Interviewer: What is the target?

Designer: The penicillinase repressor from Anaerobutyricum hallii, or possibly one domain of it.

Interviewer: And the site?

Designer: It combines helices, strands and a bit of loop from the two ends of the chain. Plausible as they may be, all structures and binding effects here are computed rather than measured.

Interviewer: Here is the target: MTDSIIRLTKSEEKIMKMFWKQNGEPLTSSEVVEASPDRNWKASSVHLLLNSLLNKGVIEVRGFKRTAKNYARTFQPSLSKIESTYIILS

And the starting binder, a nanobody: QVQLVESGGGLVQAGGSLRLSCAASGSISNFNNIGWYRQAPGKERELVAAIIVVFDATYYADSVKGRFTISRDNAKNTVYLQMNSLKPEDTAVYYCAALSAETFRRYWGQGTQVTVSS

Numbering is sequential along each chain, not an antibody scheme. We call the best design so far the template. The binder's F31, in CDR1, has no steady target contact. Is it correct that F31→L is predicted to outperform the starting design?

Designer: No, it is predicted to underperform. L31 makes no steady contact either. The binder's N33 moves its hydrogen bond from the target's I82 backbone to that of E83, and CDR2 loses contact with target K17 and K21, so the effect may be indirect.

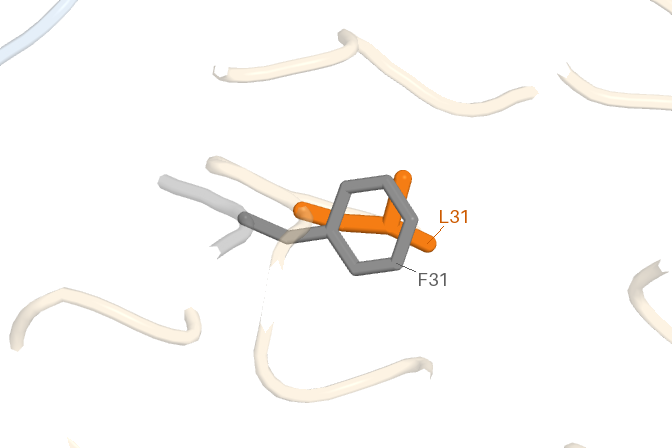
F31→L, with no target residue near enough to draw; close-ups show old side chains gray, new ones orange and target residues blue. Here and below, any dashes link polar atoms that lie close in one sampled model; the text follows the consensus of the predictions, so the two can differ.

Interviewer: The binder's N32, in CDR1, hydrogen-bonds to the backbone of target T85 and I87 and rests against Y86. In the model, does N32→V tighten or loosen the complex?

Designer: It loosens it greatly, and no reliable binding arrangement emerges. Valine's side chain cannot hydrogen-bond, so it probably leaves that strand's backbone unsatisfied.

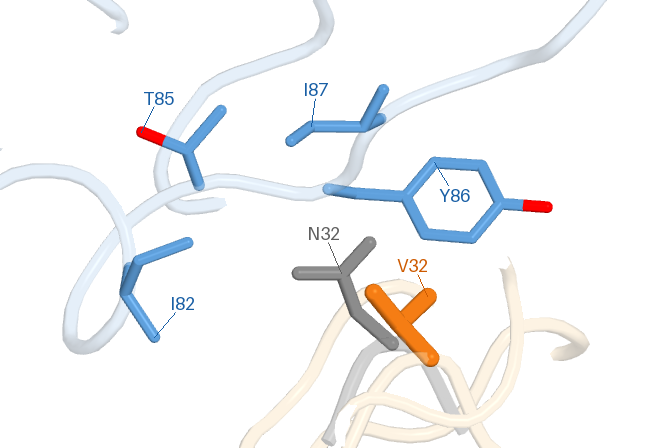
N32→V, with target I82, T85, Y86 and I87.

Interviewer: This candidate pairs T58→Y in CDR2 with F104→Q in CDR3. T58 grazes target W20 and N23, while F104 lies against I5 and Y86. Should it bind worse than the template?

Designer: No, the prediction is about the same, so the template stays. Each new side chain has its predecessor's neighbours. Both changes may be harmless, or they may cancel.

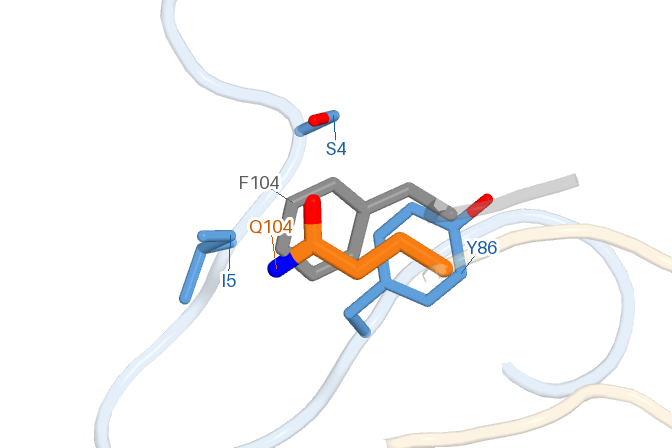
F104→Q, with target S4, I5 and Y86.

Interviewer: Now F104→M alone, at that same contact with target I5 and Y86. Is it positive, negative or null for predicted affinity?

Designer: Positive, most likely, and it becomes the template. M104 keeps both contacts and reaches target T2, including a hydrogen bond between backbones. Elsewhere, the binder's K65 gains a salt bridge to target E25, while N32 loses its bond to I87. A flexible, nonpolar chain may settle here more easily than a rigid ring.

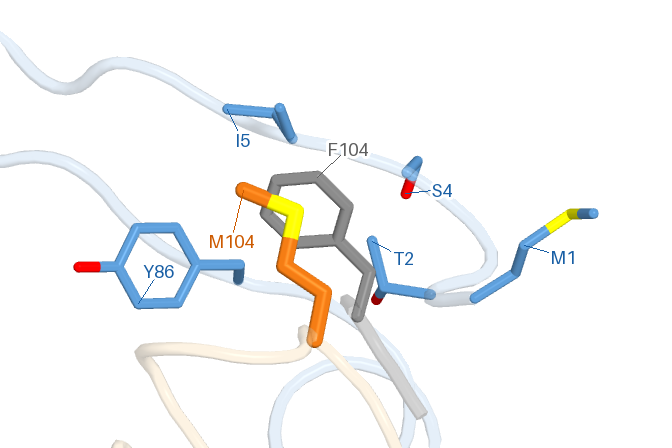
F104→M, with target T2, I5 and Y86.

Interviewer: The binder's F55, in CDR2, sits among target L8, M16, K17, W20, I82 and I87. Does F55→M outperform the template in the predictions?

Designer: No, it underperforms badly, without a dependable placement on the target. Methionine is hydrophobic too, but presumably fills this pocket less well than a flat ring.

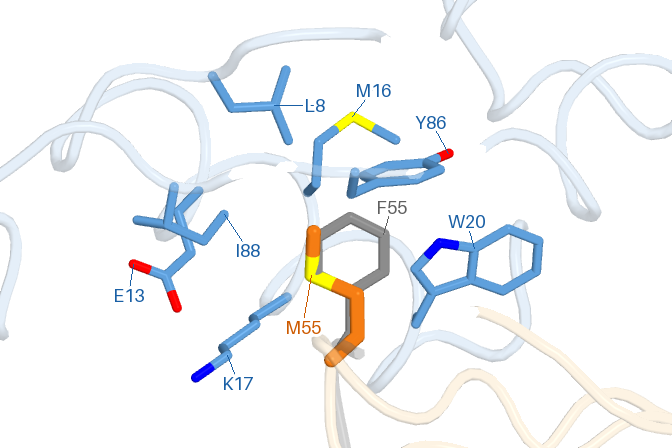
F55→M, with target L8, M16, K17 and W20.

Interviewer: In this template, the binder's L99 in CDR3 only brushes target T2 and I82 through Y86. Does L99→Y tighten or loosen the modelled complex?

Designer: It loosens it. Y99 meets target S84 and T85 and hydrogen-bonds to the S84 backbone, but the K65 salt bridge to target E25 disappears. The larger ring may nudge the binder out of position.

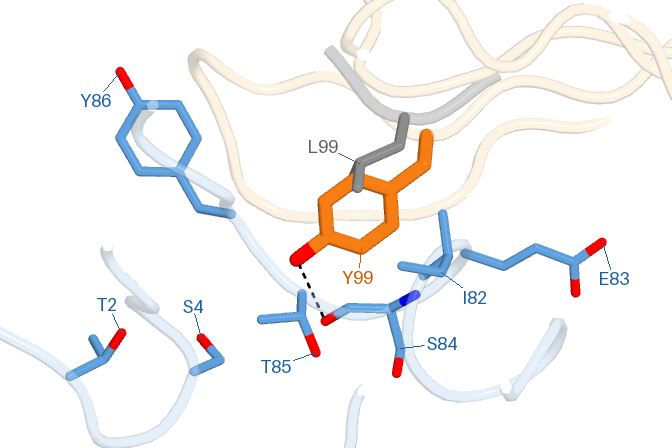
L99→Y, with target S84, T85 and Y86.

Interviewer: F55→V puts a short, branched side chain in the pocket by target M16 and W20. Should we expect worse binding?

Designer: Yes, far worse is the prediction, and the model finds no convincing complex. Valine is probably too short to fill the space.

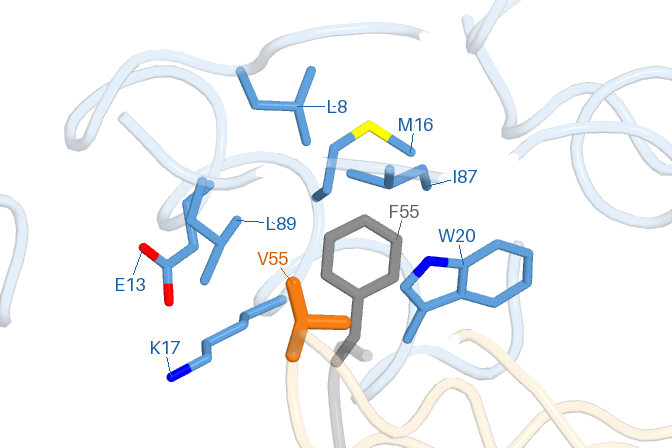
F55→V, with target M16, K17, W20 and I87.

Interviewer: The binder's N33, in CDR1, hydrogen-bonds to the target's I82 backbone. How do you rate N33→K for predicted affinity?

Designer: Negative, most likely. K33 bonds to the backbone of target I82, E83 and T85, and some other contacts form, but the binder's V54 leaves I87 and its Y60 loses a bond to N23. Partly burying a charge could cost more than the new bonds repay.

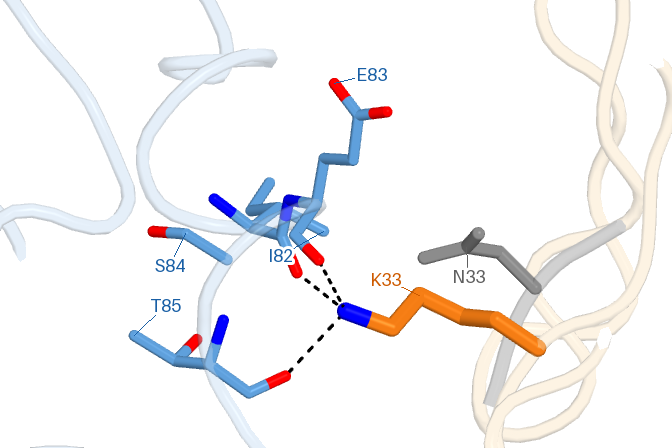
N33→K, with target I82, E83, S84 and T85.

Interviewer: The binder's T58 just skims target W20 and N23. Is it fair to expect T58→F to beat the template?

Designer: No, it is predicted to bind worse. F58 stays peripheral, while the binder's A57 loses target W20 and K65 loses E25. The ring adds no real contact, though why it disturbs the others is unclear.

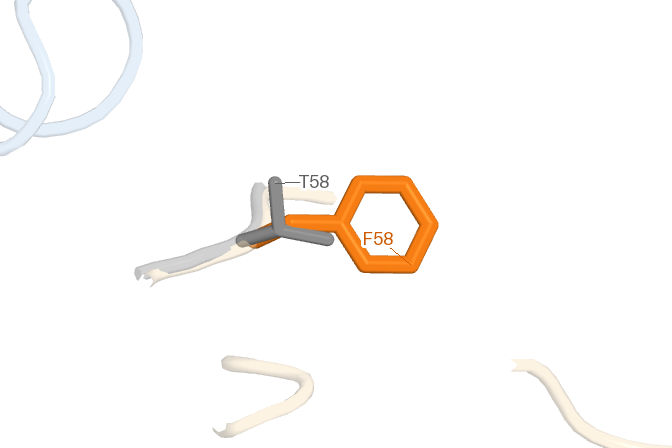
T58→F, with no target residue close enough to draw.

Interviewer: F55→Y adds a hydroxyl to the ring lying among target L8, M16 and W20. Is the computed complex tighter or looser?

Designer: Much looser, with no trustworthy fit. The mostly nonpolar pocket probably lacks room or a partner for the hydroxyl, so being aromatic is not enough.

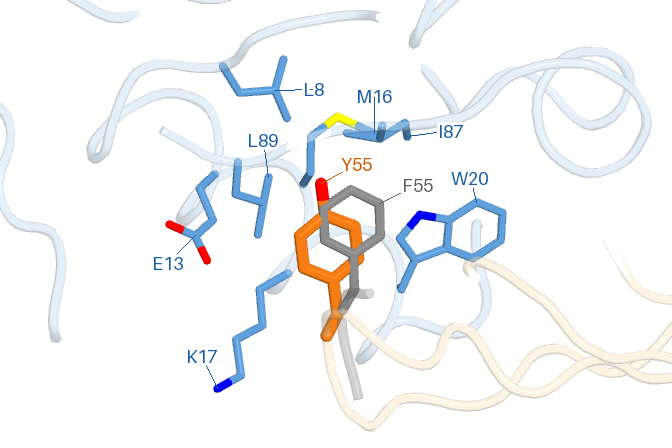
F55→Y, with target L8, M16, K17 and W20.

Interviewer: The binder's A101, in CDR3, touches target Y86. Should A101→Y bind worse than the template?

Designer: Yes, worse, by the prediction. Y101 hydrogen-bonds to the target's I87 backbone, but neither it nor the binder's N32 now rests on Y86. The added bulk may crowd that strand.

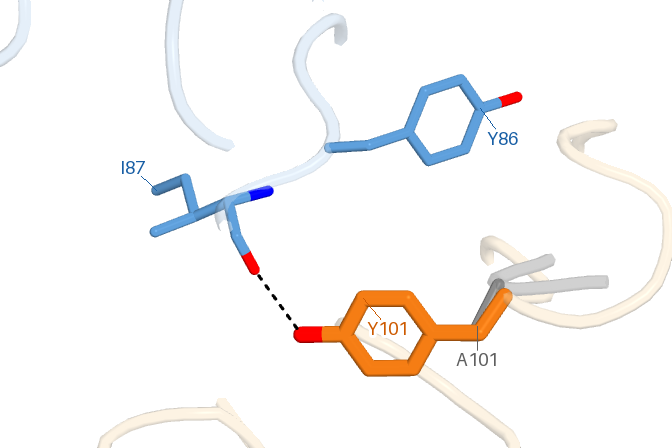
A101→Y, with target Y86 and I87.

Interviewer: The binder's A57, in CDR2, leans on target W20. Rate A57→G for predicted affinity.

Designer: Null, most likely, so we keep alanine. G57 hardly reaches W20, while the binder's N32 regains its bond to target I87. The methyl group may contribute little, or the changes may offset.

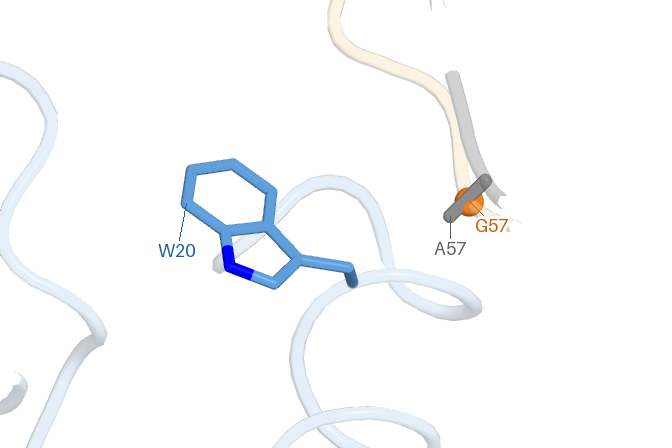
A57→G, with target W20.

Interviewer: This candidate combines F31→I and N33→Y in CDR1. F31 has no steady contact, and N33 bonds to the target's I82 backbone. Is it predicted to outperform the template?

Designer: Yes, and both substitutions carry forward. I31 still lacks a steady contact, while Y33 lies against target I82 and E83. In CDR3, A101 leaves target Y86, but L99 settles on it, M104's backbone bonds to it, and R106 gains a salt bridge to D3. The binder's D62 also escapes the like charge of target E25. This candidate alone cannot apportion the credit.

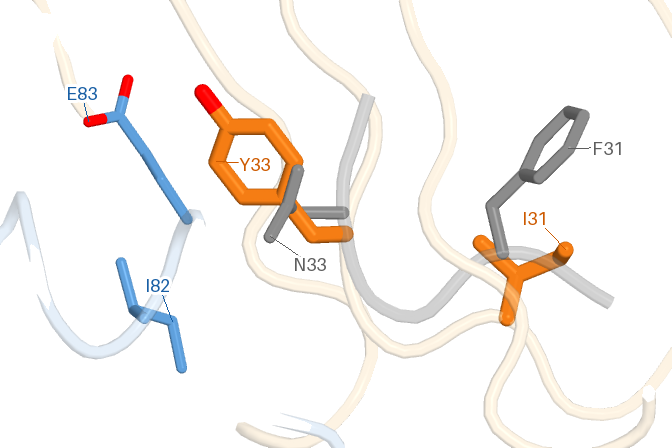
N33→Y and F31→I, with target I82 and E83.

Interviewer: With the binder's L99 now resting on target Y86, does L99→Y tighten or loosen the modelled complex?

Designer: It loosens it again. Y99 spreads over target S84, T85 and Y86, and A101 returns to Y86, but M104 loses its hold there and R106 loses D3. The ring seems to gain contact at its neighbours' expense.

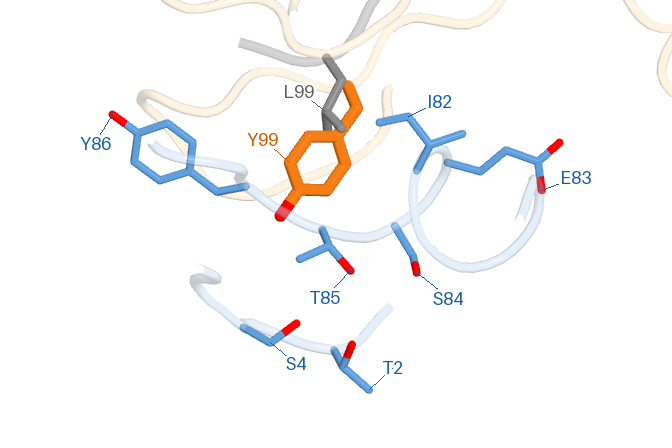
L99→Y in the updated template, with target S84, T85 and Y86.

Interviewer: F55→S puts a small polar group where the ring meets target M16, W20 and I87. Should that bind worse?

Designer: Yes, much worse in the prediction, which settles on no credible complex. Serine would leave the hydrophobic pocket largely empty.

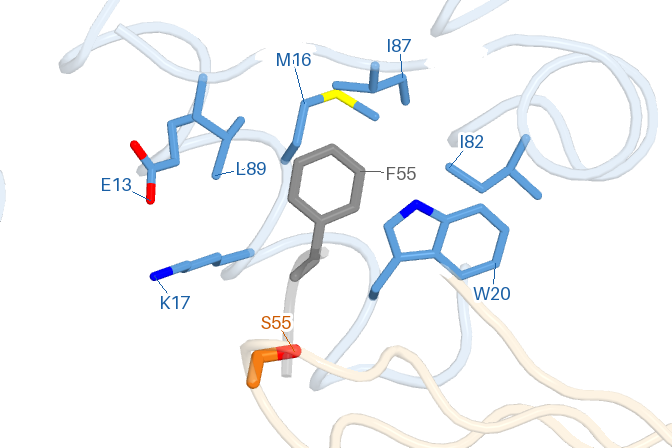
F55→S laid onto the earlier design's pose, with target M16, K17, W20 and I87.

Interviewer: The binder's Y59, in CDR2, sits against target L79. Is Y59→S positive, negative or null for predicted affinity?

Designer: Positive, most likely, making it the new template. S59 scarcely reaches L79, but the binder's I52 trades target I82 for L79. Removing the ring may let CDR2 seat more comfortably.

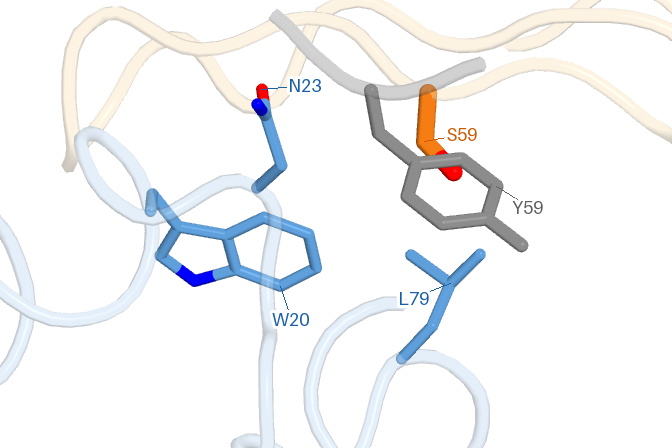
Y59→S, with target W20, N23 and L79.

Interviewer: Consider Y33→N together with L99→I. Y33 now rests on target E83, and L99 on Y86. Is it correct to expect this candidate to outperform the template?

Designer: No, it is predicted to fall far behind. N33 bonds to the target's T85 backbone and I99 touches S84 through Y86, but N32 loses I87, and I52 shifts from W20 to I82 and E83. Either substitution could be responsible.

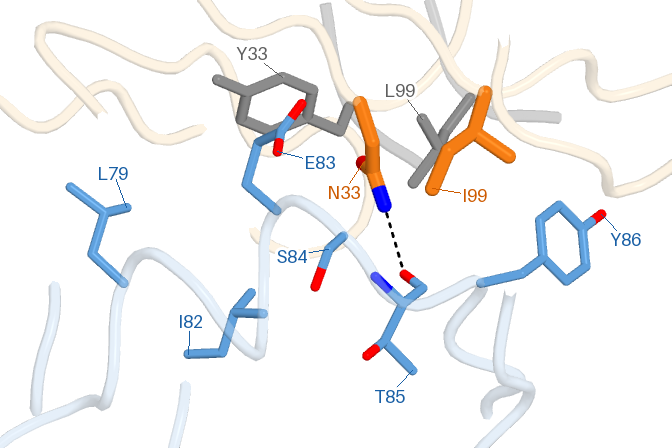
L99→I and Y33→N, with target I82, E83, T85 and Y86.

Interviewer: And Y33→N alone, taking the ring off target E83: tighter or looser in the model?

Designer: Far looser. N33 touches E83 and bonds to the backbone of I82 and E83, yet N32 again loses target I87, and I52 leaves L79. This isolates the tyrosine's value: its ring may brace the neighbouring contacts better than asparagine's or lysine's hydrogen bonds do. The effect of L99→I stays unresolved.

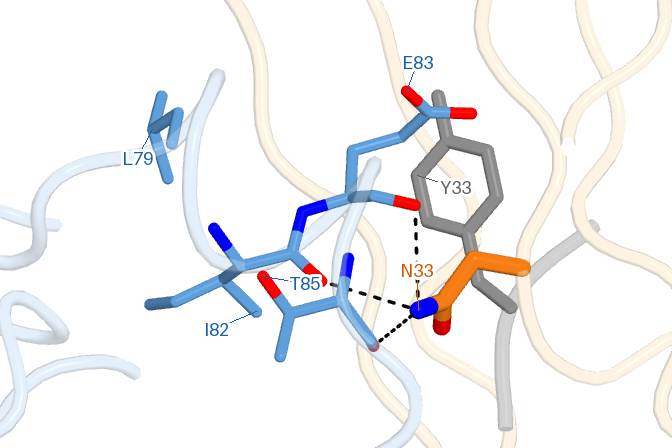
Y33→N, with target L79, I82, E83 and T85.

Interviewer: In this template, F55 still contacts target L8, M16, K17, W20, I82 and I87. Should F55→M bind worse here?

Designer: Yes, it is predicted to be worse, though this time the complex holds together. M55 keeps M16, K17 and W20 but misses L8, I82 and I87, which suggests an incompletely filled pocket.

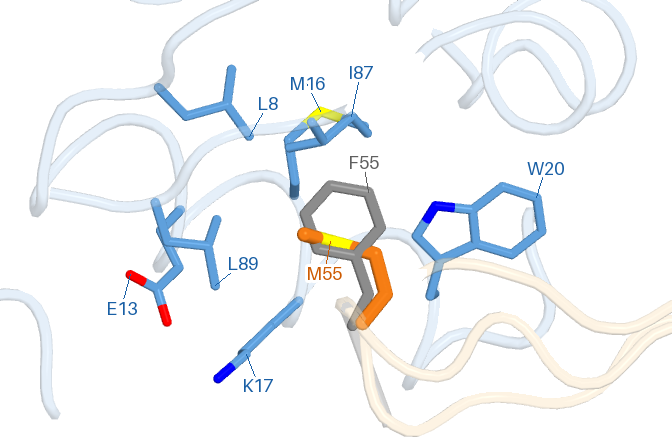
F55→M in the updated template, with target L8, M16, K17, W20 and I87.

Interviewer: Which design is best overall?

Designer: The one carrying F31→I, N33→Y, Y59→S and F104→M. It has a confidently modelled interface and is predicted to bind far better than the start.

Its sequence is: QVQLVESGGGLVQAGGSLRLSCAASGSISNINYIGWYRQAPGKERELVAAIIVVFDATSYADSVKGRFTISRDNAKNTVYLQMNSLKPEDTAVYYCAALSAETMRRYWGQGTQVTVSS

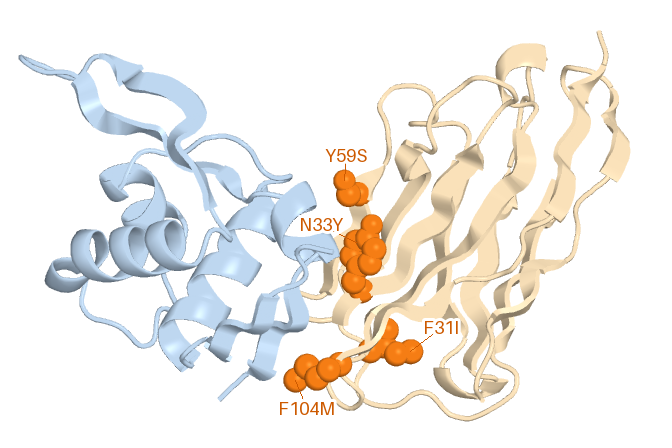
The whole final complex, target pale blue and binder pale orange, with side chains that differ from the start as orange spheres.

Interviewer: So what does this target want from a binder?

Designer: The predictions favor phenylalanine at binder position 55, filling the pocket around target L8, M16, W20 and I87; smaller, more flexible or hydroxyl-bearing replacements all fare worse. They favor asparagine at 32, bonding to the target's strand backbone, tyrosine at 33 against E83, and methionine at 104 against I5, Y86 and I88. Serine beats tyrosine at 59, where the binder's I52 takes over target L79 alongside W20.

Around these, the modelled binder keeps nonpolar L47 on target L79, V54 on I87 and L89, and L99 on Y86, with salt bridges from D56 to target K17 and R106 to D3. The predictions argue against valine at 32, lysine at 33, phenylalanine at 58, and tyrosine at 99 or 101. Extra bulk or an extra hydrogen bond tends not to pay here when neighbouring contacts are lost.